Changing a nanobody's interface with DNA-directed RNA polymerase

An aspartate on one strand of the target, DNA-directed RNA polymerase, stood out in the binding site because all three of the nanobody's binding loops (CDRs) reached it. Nearby lay a patch of phenylalanines and small hydrophobic residues, along with several arginines.

Target sequence: MFYLIDVKEKVGVEAQKIKENIRESIEESLEATHTREENGIFLGVTEIKKVGESGDILPEKPEIYFNVEYTALFFQPVPGEILYGTVVDVAEFGPFVRIGPIDALAHISQITAEKMTYNPQQDVIASKDNKLVIQAGDMAIACVANASISKDRMRVNLTMRADGLGLLKWLSKEKAKKKAEKGEAEGKETKAAKKGK

Starting nanobody: QVQLVESGGALVQPGGSLRLSCAASGFTPNFIKDRWYRQAPGKEREWVAYIYPDWDIISYEDSVKGRFTISRDDARNTVYLQMNSLKPEDTAVYYCAKLFVDLGPKRTESWGQGTQVTVSS

Modelled complex:
């Protein structure tokens, strides 16, 4: 989930980086210092509401500190949330899916109800009949099972074991198959299947 | 662009220990795992260990399991390989690598120039 937070804090700016527009200097400092937090991933400042007229100098710090009120954009996955992303890597325990600024893991048991098996020589995960295959570059729709985000670590687990979840190529094949069957029932096939995707 | 510099390779006797380091500079946020490879003279490059740091997921090639340990220091942007109970067959140039994935289907590894480990009497 993307969400906005209003923040009041002291923001340090290096004296040599202070620009004519102090707001720009403050935005650069915030983006450089914020990464991962217990509230999720800091994506940036959407608005600077207020900047103190004077800066504070702290001992042993080369920076000038301003009281700043700002709005920030955060991203935090929430259990039950449906997310869309690209498979960036495949391992024996499941695929990793990049969703925006995060890499999440779908455990191999959470892909389908069928047993899935990792093939280390091809670096893929596949069903026994090889009809369902996951490899890097595939696009996936998944649900957040659980999430734990902190400064030191980000761990998001996904499931694809529900209707409407899985790889787009799997879901697209089901839609195309249903349209071809409908076209045959109407007694005419069109030259190109061009609807319903 | 990412630059990787391996260090810590040396000549050691069988049963000895070494710690290899891989320092990264020019880091980008698009990498997912760190790996160690090795290549002995006249042989194909083989993987040694990898780590997915956000999941604490670590794997080792069978011949080094129980003897080698991969780890990271995020503050120093450095990956380590602790090698214990070294054997002559561990003699190789050791490389660290970082796997990138761009927005497309392409995957890229950046690697350093390697560090030589020689295990002989």
């Amino acid at each position: 989930m993307f969400y906005l937070i209003d923040v009041k804090e002291k923001v340090g700016v290096e004296a040599q980086k202070i620009k004519e527009n102090i707001r720009e200097s403050i935005e650069e400092s915030l983006e450089a210092t914020h990464t991962r937090e217990e509230n999720g991933i800091f994506l940036g400042v959407t608005e600077i509401k207020k900047v103190g007229e004077s800066g504070d100098i702290l001992p042993e710090k080369p920076e000038i500190y301003f009281n700043v009120e700002y709005t920030a954009l955060f991203f935090q996955p929430v259990p039950g949330e449906i997310l869309y992303g690209t498979v960036v890597d495949v391992a024996e325990f499941g695929p990793f899916v990049r969703i925006g600024p995060i890499d999440a893991l779908a455990h191999i048991s959470q892909i389908t109800a069928e047993k899935m098996t990792y093939n280390p020589q091809q670096d893929v995960i596949a069903s026994k009949d090889n009809k369902l295959v996951i490899q890097a570059g595939d696009m996936a729709i998944a649900c957040v099972a659980n999430a734990s985000i902190s400064k030191d670590r980000m761990r998001v687990n996904l499931t694809m074991r529900a209707d409407g979840l899985g790889l787009l190529k799997w879901l697209s094949k089901e839609k195309a198959k249903k349209k071809a069957e409908k076209g045959e029932a109407e007694g005419k096939e069109t030259k190109a299947a061009k609807k319903g995707k | 662009q990412v630059q990787l510099v391996e260090s810590g390779g040396a000549l050691v006797q069988p049963g000895g220990s070494l710690r290899l380091s891989c320092a990264a500079s020019g880091f980008t946020p698009n990498f997912i795992k760190d790996r160690w490879y090795r290549q002995a003279p006249g042989k194909e490059r083989e993987w040694v260990a990898y780590i997915y740091p956000d999941w604490d997921i670590i794997s080792y090639e069978d011949s080094v399991k129980g003897r080698f340990t991969i780890s990271r220091d995020d503050a120093r942007n450095t990956v380590y390989l602790q090698m214990n109970s070294l054997k002559p067959e561990d003699t190789a140039v050791y490389y660290c690598a970082k796997l990138f994935v761009d927005l497309g289907p392409k995957r890229t590894e950046s690697w350093g120039q390697g560090t030589q480990v020689t295990v002989s009497s």

All structures and mutation effects described here came from computation, and none was measured. Residues are numbered sequentially along each chain, not by an antibody scheme.

That aspartate, target D89, began in salt bridges with binder K33 and R107. The binder's CDR2 lay across target F93 and F96, while its CDR3 ran past target V88. This design was the first lead, and each variant was built on the current lead and compared with it.

Y52E, in CDR2, weakened predicted binding to the target. The tyrosine had hydrogen-bonded to target D89 and rested against D89, A91 and F96. The glutamate variant could not be placed reliably, so its contacts were unknown. Putting a negative charge beside D89 while removing the ring was a plausible cause, and the mutation was dropped.

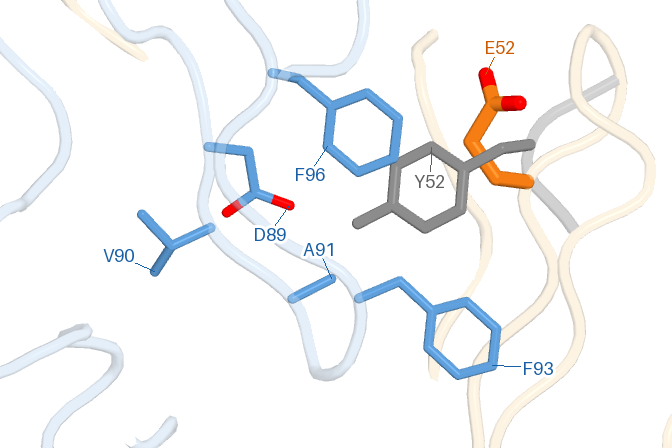
Y52E beside target D89, A91 and F96, with the old side chain in gray, the new one in orange and target residues in blue. Each close-up shows one of several predicted models, with close polar atoms joined by dashes; some don't hold up in repeat predictions, and the text doesn't count them.

In the D54P variant, the binder's modelled hold on the target was weaker. This CDR2 aspartate had formed a salt bridge with target R36 and touched M154, and no trustworthy pose emerged with proline. Proline lacks an amide hydrogen and restricts the backbone, so it may have distorted the loop. The starting design remained the lead.

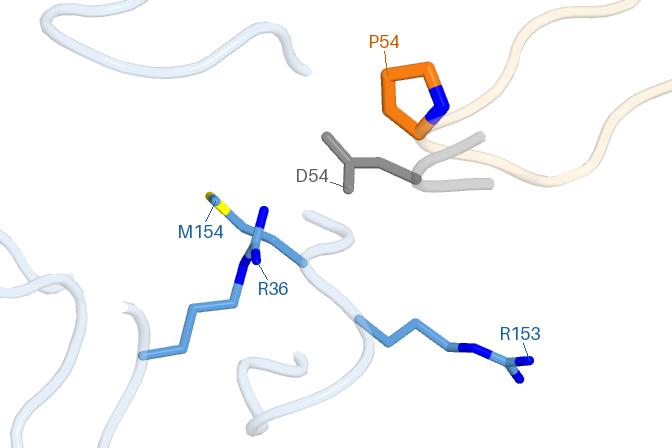
D54P with target R36, R153 and M154.

The P105D variant was set against the current lead, and its predicted binding was superior. The CDR3 proline had made no consistent contact, whereas aspartate sat against target T86 and hydrogen-bonded to it. Giving an idle position a polar partner probably outweighed the loss of packing between binder I32 and target D103. P105D was carried forward.

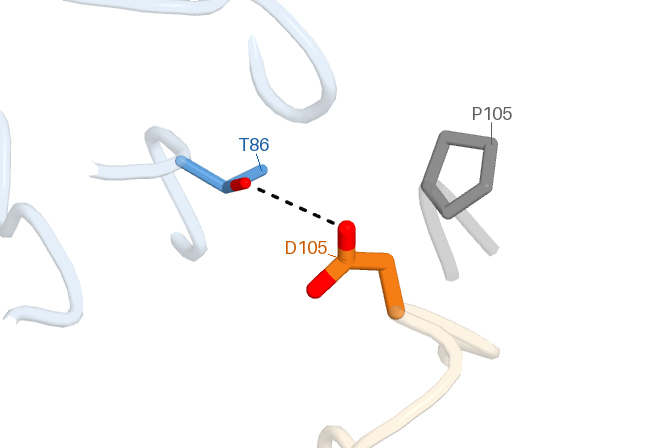
P105D near target T86, with the old binder laid onto the new pose.

Computed binding under R107K was impaired. The CDR3 arginine had paired with target D89, hydrogen-bonded to the V88 backbone and leaned on A136. Lysine kept the D89 salt bridge and added one to target D123, but lost the other contacts. Arginine's broad guanidinium group apparently offered more than charge alone, and it was retained.

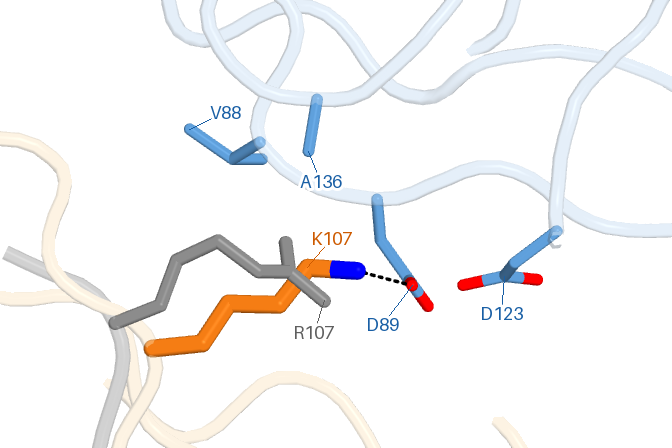
R107K among target V88, D89, D123 and A136.

K33R in CDR1 and D54E in CDR2 together strengthened predicted binding. Position 33 formed a salt bridge with target D89 both before and after. Position 54 kept the lead's backbone hydrogen bond to target R155, and the longer glutamate also lay against R153. This comparison alone could not apportion the credit, and both mutations entered the lead.

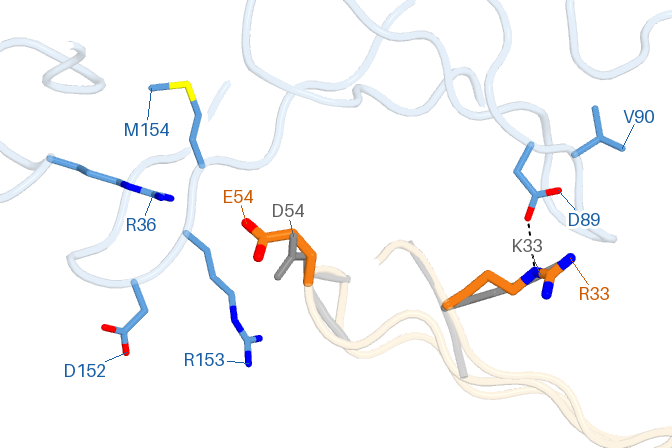
K33R and D54E with target residues including R36, D89, R153 and M154.

With L99Y, in CDR3, the binder's hold was expected to be weaker. Like leucine, tyrosine touched target D89, and it added a hydrogen bond to the V88 backbone. However, binder Y50 and Y52 lost contact with target F93, and binder D105 lost its hydrogen bond to target T86. The bulkier ring may have shifted the binder, buying a local bond at a wider cost. Leucine stayed.

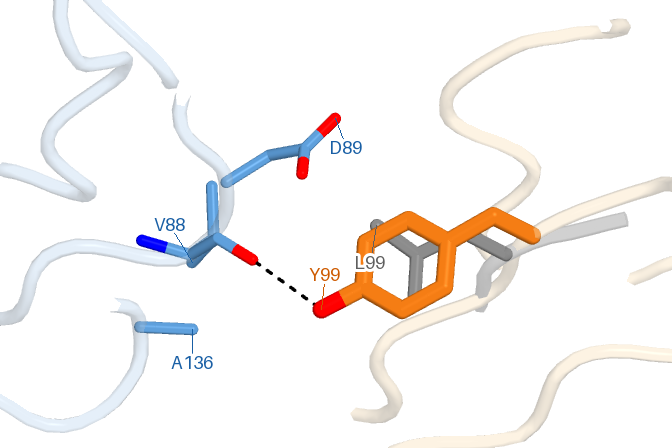
L99Y next to target V88, D89 and A136.

The variant combining D102N and D105N was about level with the current lead in predicted binding. Within CDR3, position 102 kept its backbone hydrogen bond to target R98, while position 105 still hydrogen-bonded to target T86 but gave up a salt bridge with R98. Binder Y50 and Y52 also lost their packing against target F93. Neutral amides seemed adequate here, since the hydrogen bonds survived without the charges, but the lead kept its aspartates.

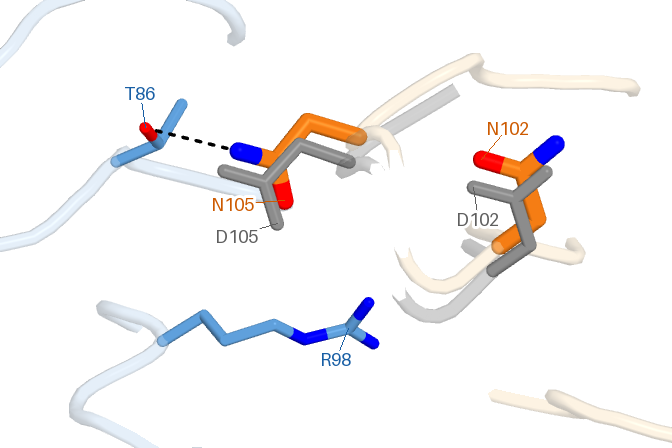
D102N and D105N with target T86 and R98.

Under R35Y and E54L together, modelled binding was severely impaired. In CDR1, R35 had hydrogen-bonded to target Y118 and the V90 backbone and formed a salt bridge with D123, whereas tyrosine found no stable partner. Leucine at 54 replaced the glutamate's contacts with a backbone hydrogen bond to target R153, and binder W55 lost touch with target N157. Losing the arginine's polar network was a plausible cause, although neither mutation was isolated. Both were discarded.

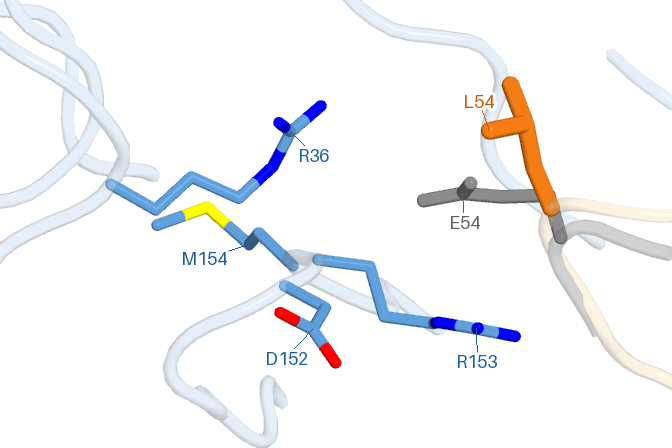
E54L near target R36, D152, R153 and M154.

R33K combined with Y52R greatly weakened predicted binding. Lysine still paired with target D89 and added a hydrogen bond to the V90 backbone. Arginine at 52 formed salt bridges with target D89 and D103 and stayed against F96, but lacked the tyrosine's contacts with A91 and F93. Binder Y50 also left F93, while binder R107 gained a bridge to target D123. These mixed changes did not readily explain so large a fall, and the lead stood.

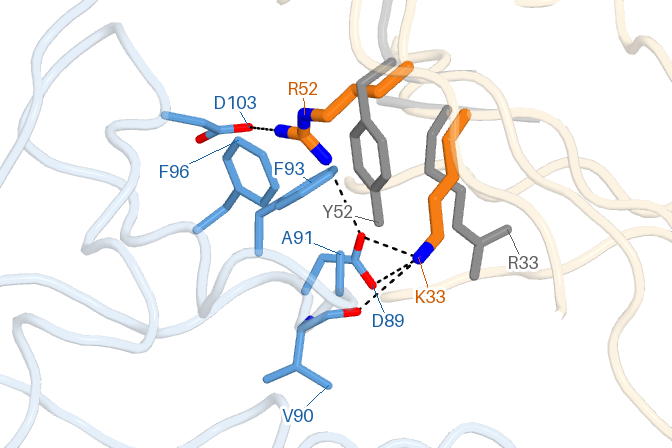
R33K and Y52R amid target D89, V90, A91, F93, F96 and D103.

With Y52R alone, the binder's computed hold was essentially unchanged. Arginine again exchanged the packing against target A91 and F93 for salt bridges with D89 and D103, and binder R35 and Y50 gained polar contacts to D89. A positive side chain seemed to suit this acidic neighborhood where glutamate had not. The result also implicated R33K in the preceding fall, at least alongside R52. The lead kept Y52.

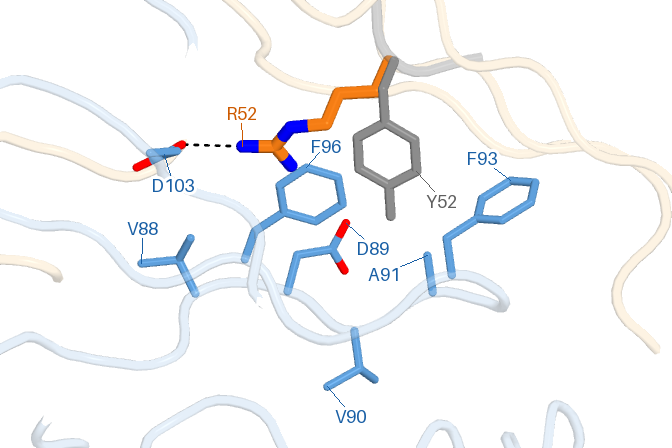
Y52R with target residues including D89, A91, F93, F96 and D103.

The E54D variant was compared with the current lead, and its predicted binding was practically indistinguishable. Aspartate gave up the packing against target R153 but made backbone hydrogen bonds to R153 and R155. Since this reversal cost nothing evident, K33R was the likelier source of the earlier gain from K33R and D54E. E54 remained in the lead.

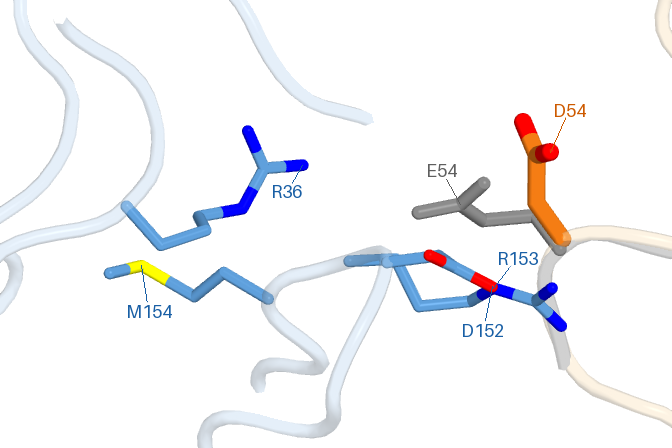
E54D beside target R36, D152, R153 and M154.

Predicted binding under I32A was sharply impaired. This CDR1 isoleucine had only grazed target R98 and D103, and alanine made no lasting contact, so direct contacts explained little. Elsewhere, binder D105 lost its bonds to target T86 and R98 and binder L99 left target D89, although binder R33, R35 and R107 gained contacts. Isoleucine's bulk may have supported the arrangement of the loops, and it was kept.

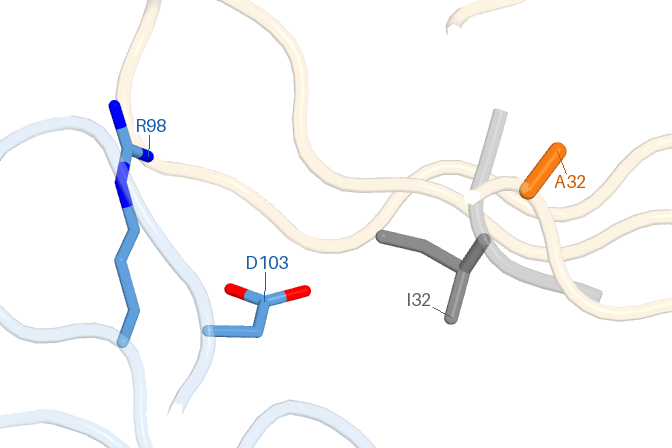
I32A with target R98 and D103.

W55V weakened binding in the prediction. The CDR2 tryptophan had spread across target F96, A104, L105, R155, V156 and N157, while valine reached only F96. Binder E54 lost its backbone bond to target R155 and binder D105 its bridge to target R98, though binder R35 gained a bridge to target D89. Valine was hydrophobic but presumably too small to cover this surface, and tryptophan stayed.

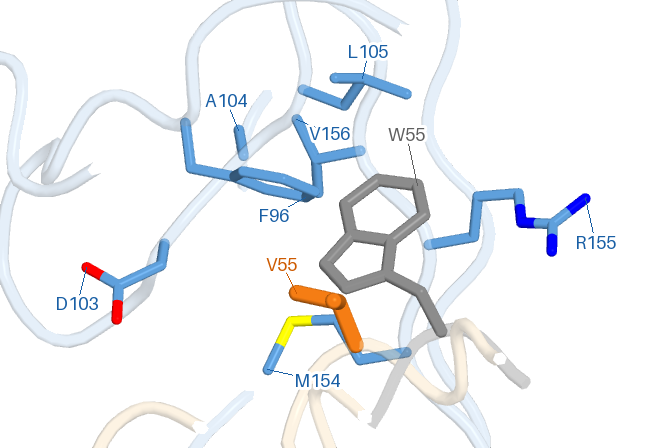
W55V against target residues including F96, A104, L105, R155 and V156.

In the E54K variant, the binder's expected hold was about the same. Despite the reversed charge, lysine made backbone hydrogen bonds to target R153 and R155, as aspartate had. Binder V101 and D102 lost contacts around target V88 and R98, while binder N30 and I32 gained some there. Position 54 appeared to work mainly through its backbone, which also fitted the poor result with proline. The mutation was not adopted.

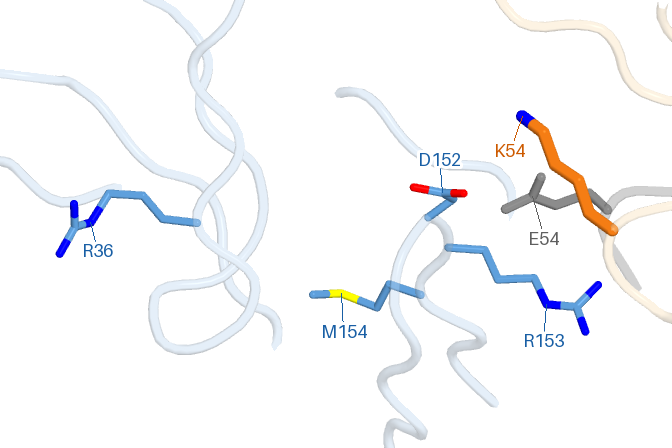
E54K near target R36, D152, R153 and M154.

Set against the current lead, the I57L variant showed superior predicted binding. Isoleucine in CDR2 had touched target F93, whereas leucine reached both F93 and F96. Binder S59 also settled against target E92 and F93, although binder Y52 lost its F93 contact. Moving the side chain's branch one carbon outward probably gave a better fit to the aromatic pair. I57L was carried forward.

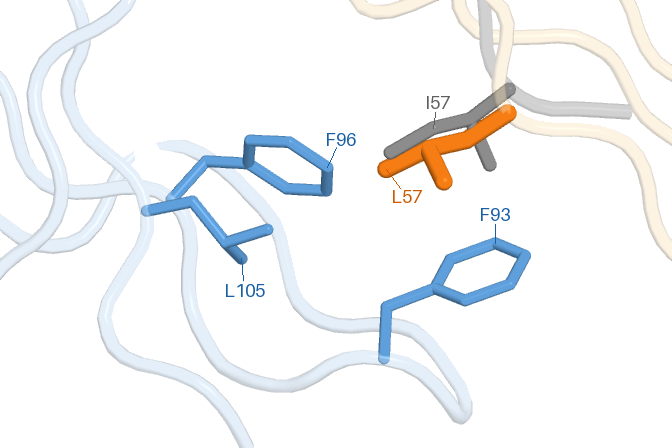
I57L with target F93, F96 and L105.

The best design overall carried K33R, D54E, I57L and P105D, and was predicted to bind far better than the starting nanobody.

Final nanobody: QVQLVESGGALVQPGGSLRLSCAASGFTPNFIRDRWYRQAPGKEREWVAYIYPEWDLISYEDSVKGRFTISRDDARNTVYLQMNSLKPEDTAVYYCAKLFVDLGDKRTESWGQGTQVTVSS

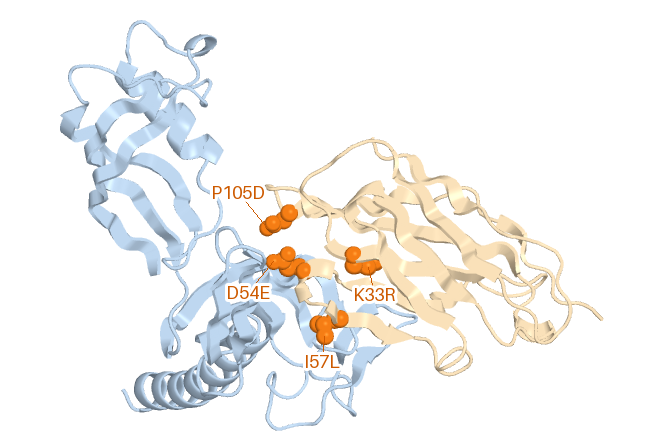
The whole final complex, with the target in pale blue, the binder in pale orange and the side chains that differ from the start as orange spheres.

Taken together, the predictions favored a binder that met the target's acidic D89 and D123 with arginines, at positions 33 and 107 and probably 35. Lysine was a poorer substitute at 107 and apparently at 33. Binder position 52, also beside D89, accepted tyrosine or, with R33 present, arginine. Over the target's hydrophobic surface around F93, F96 and L105, the predictions favored a broad tryptophan at binder position 55 and leucine at 57. Target T86 was best served by a hydrogen-bonding partner at binder position 105, whether aspartate or asparagine.

Binder position 54 tolerated either charge, but not proline. The predictions also argued against glutamate at 52, a bulky tyrosine in place of L99, and shrinking either W55 or I32, even though the isoleucine scarcely met the target.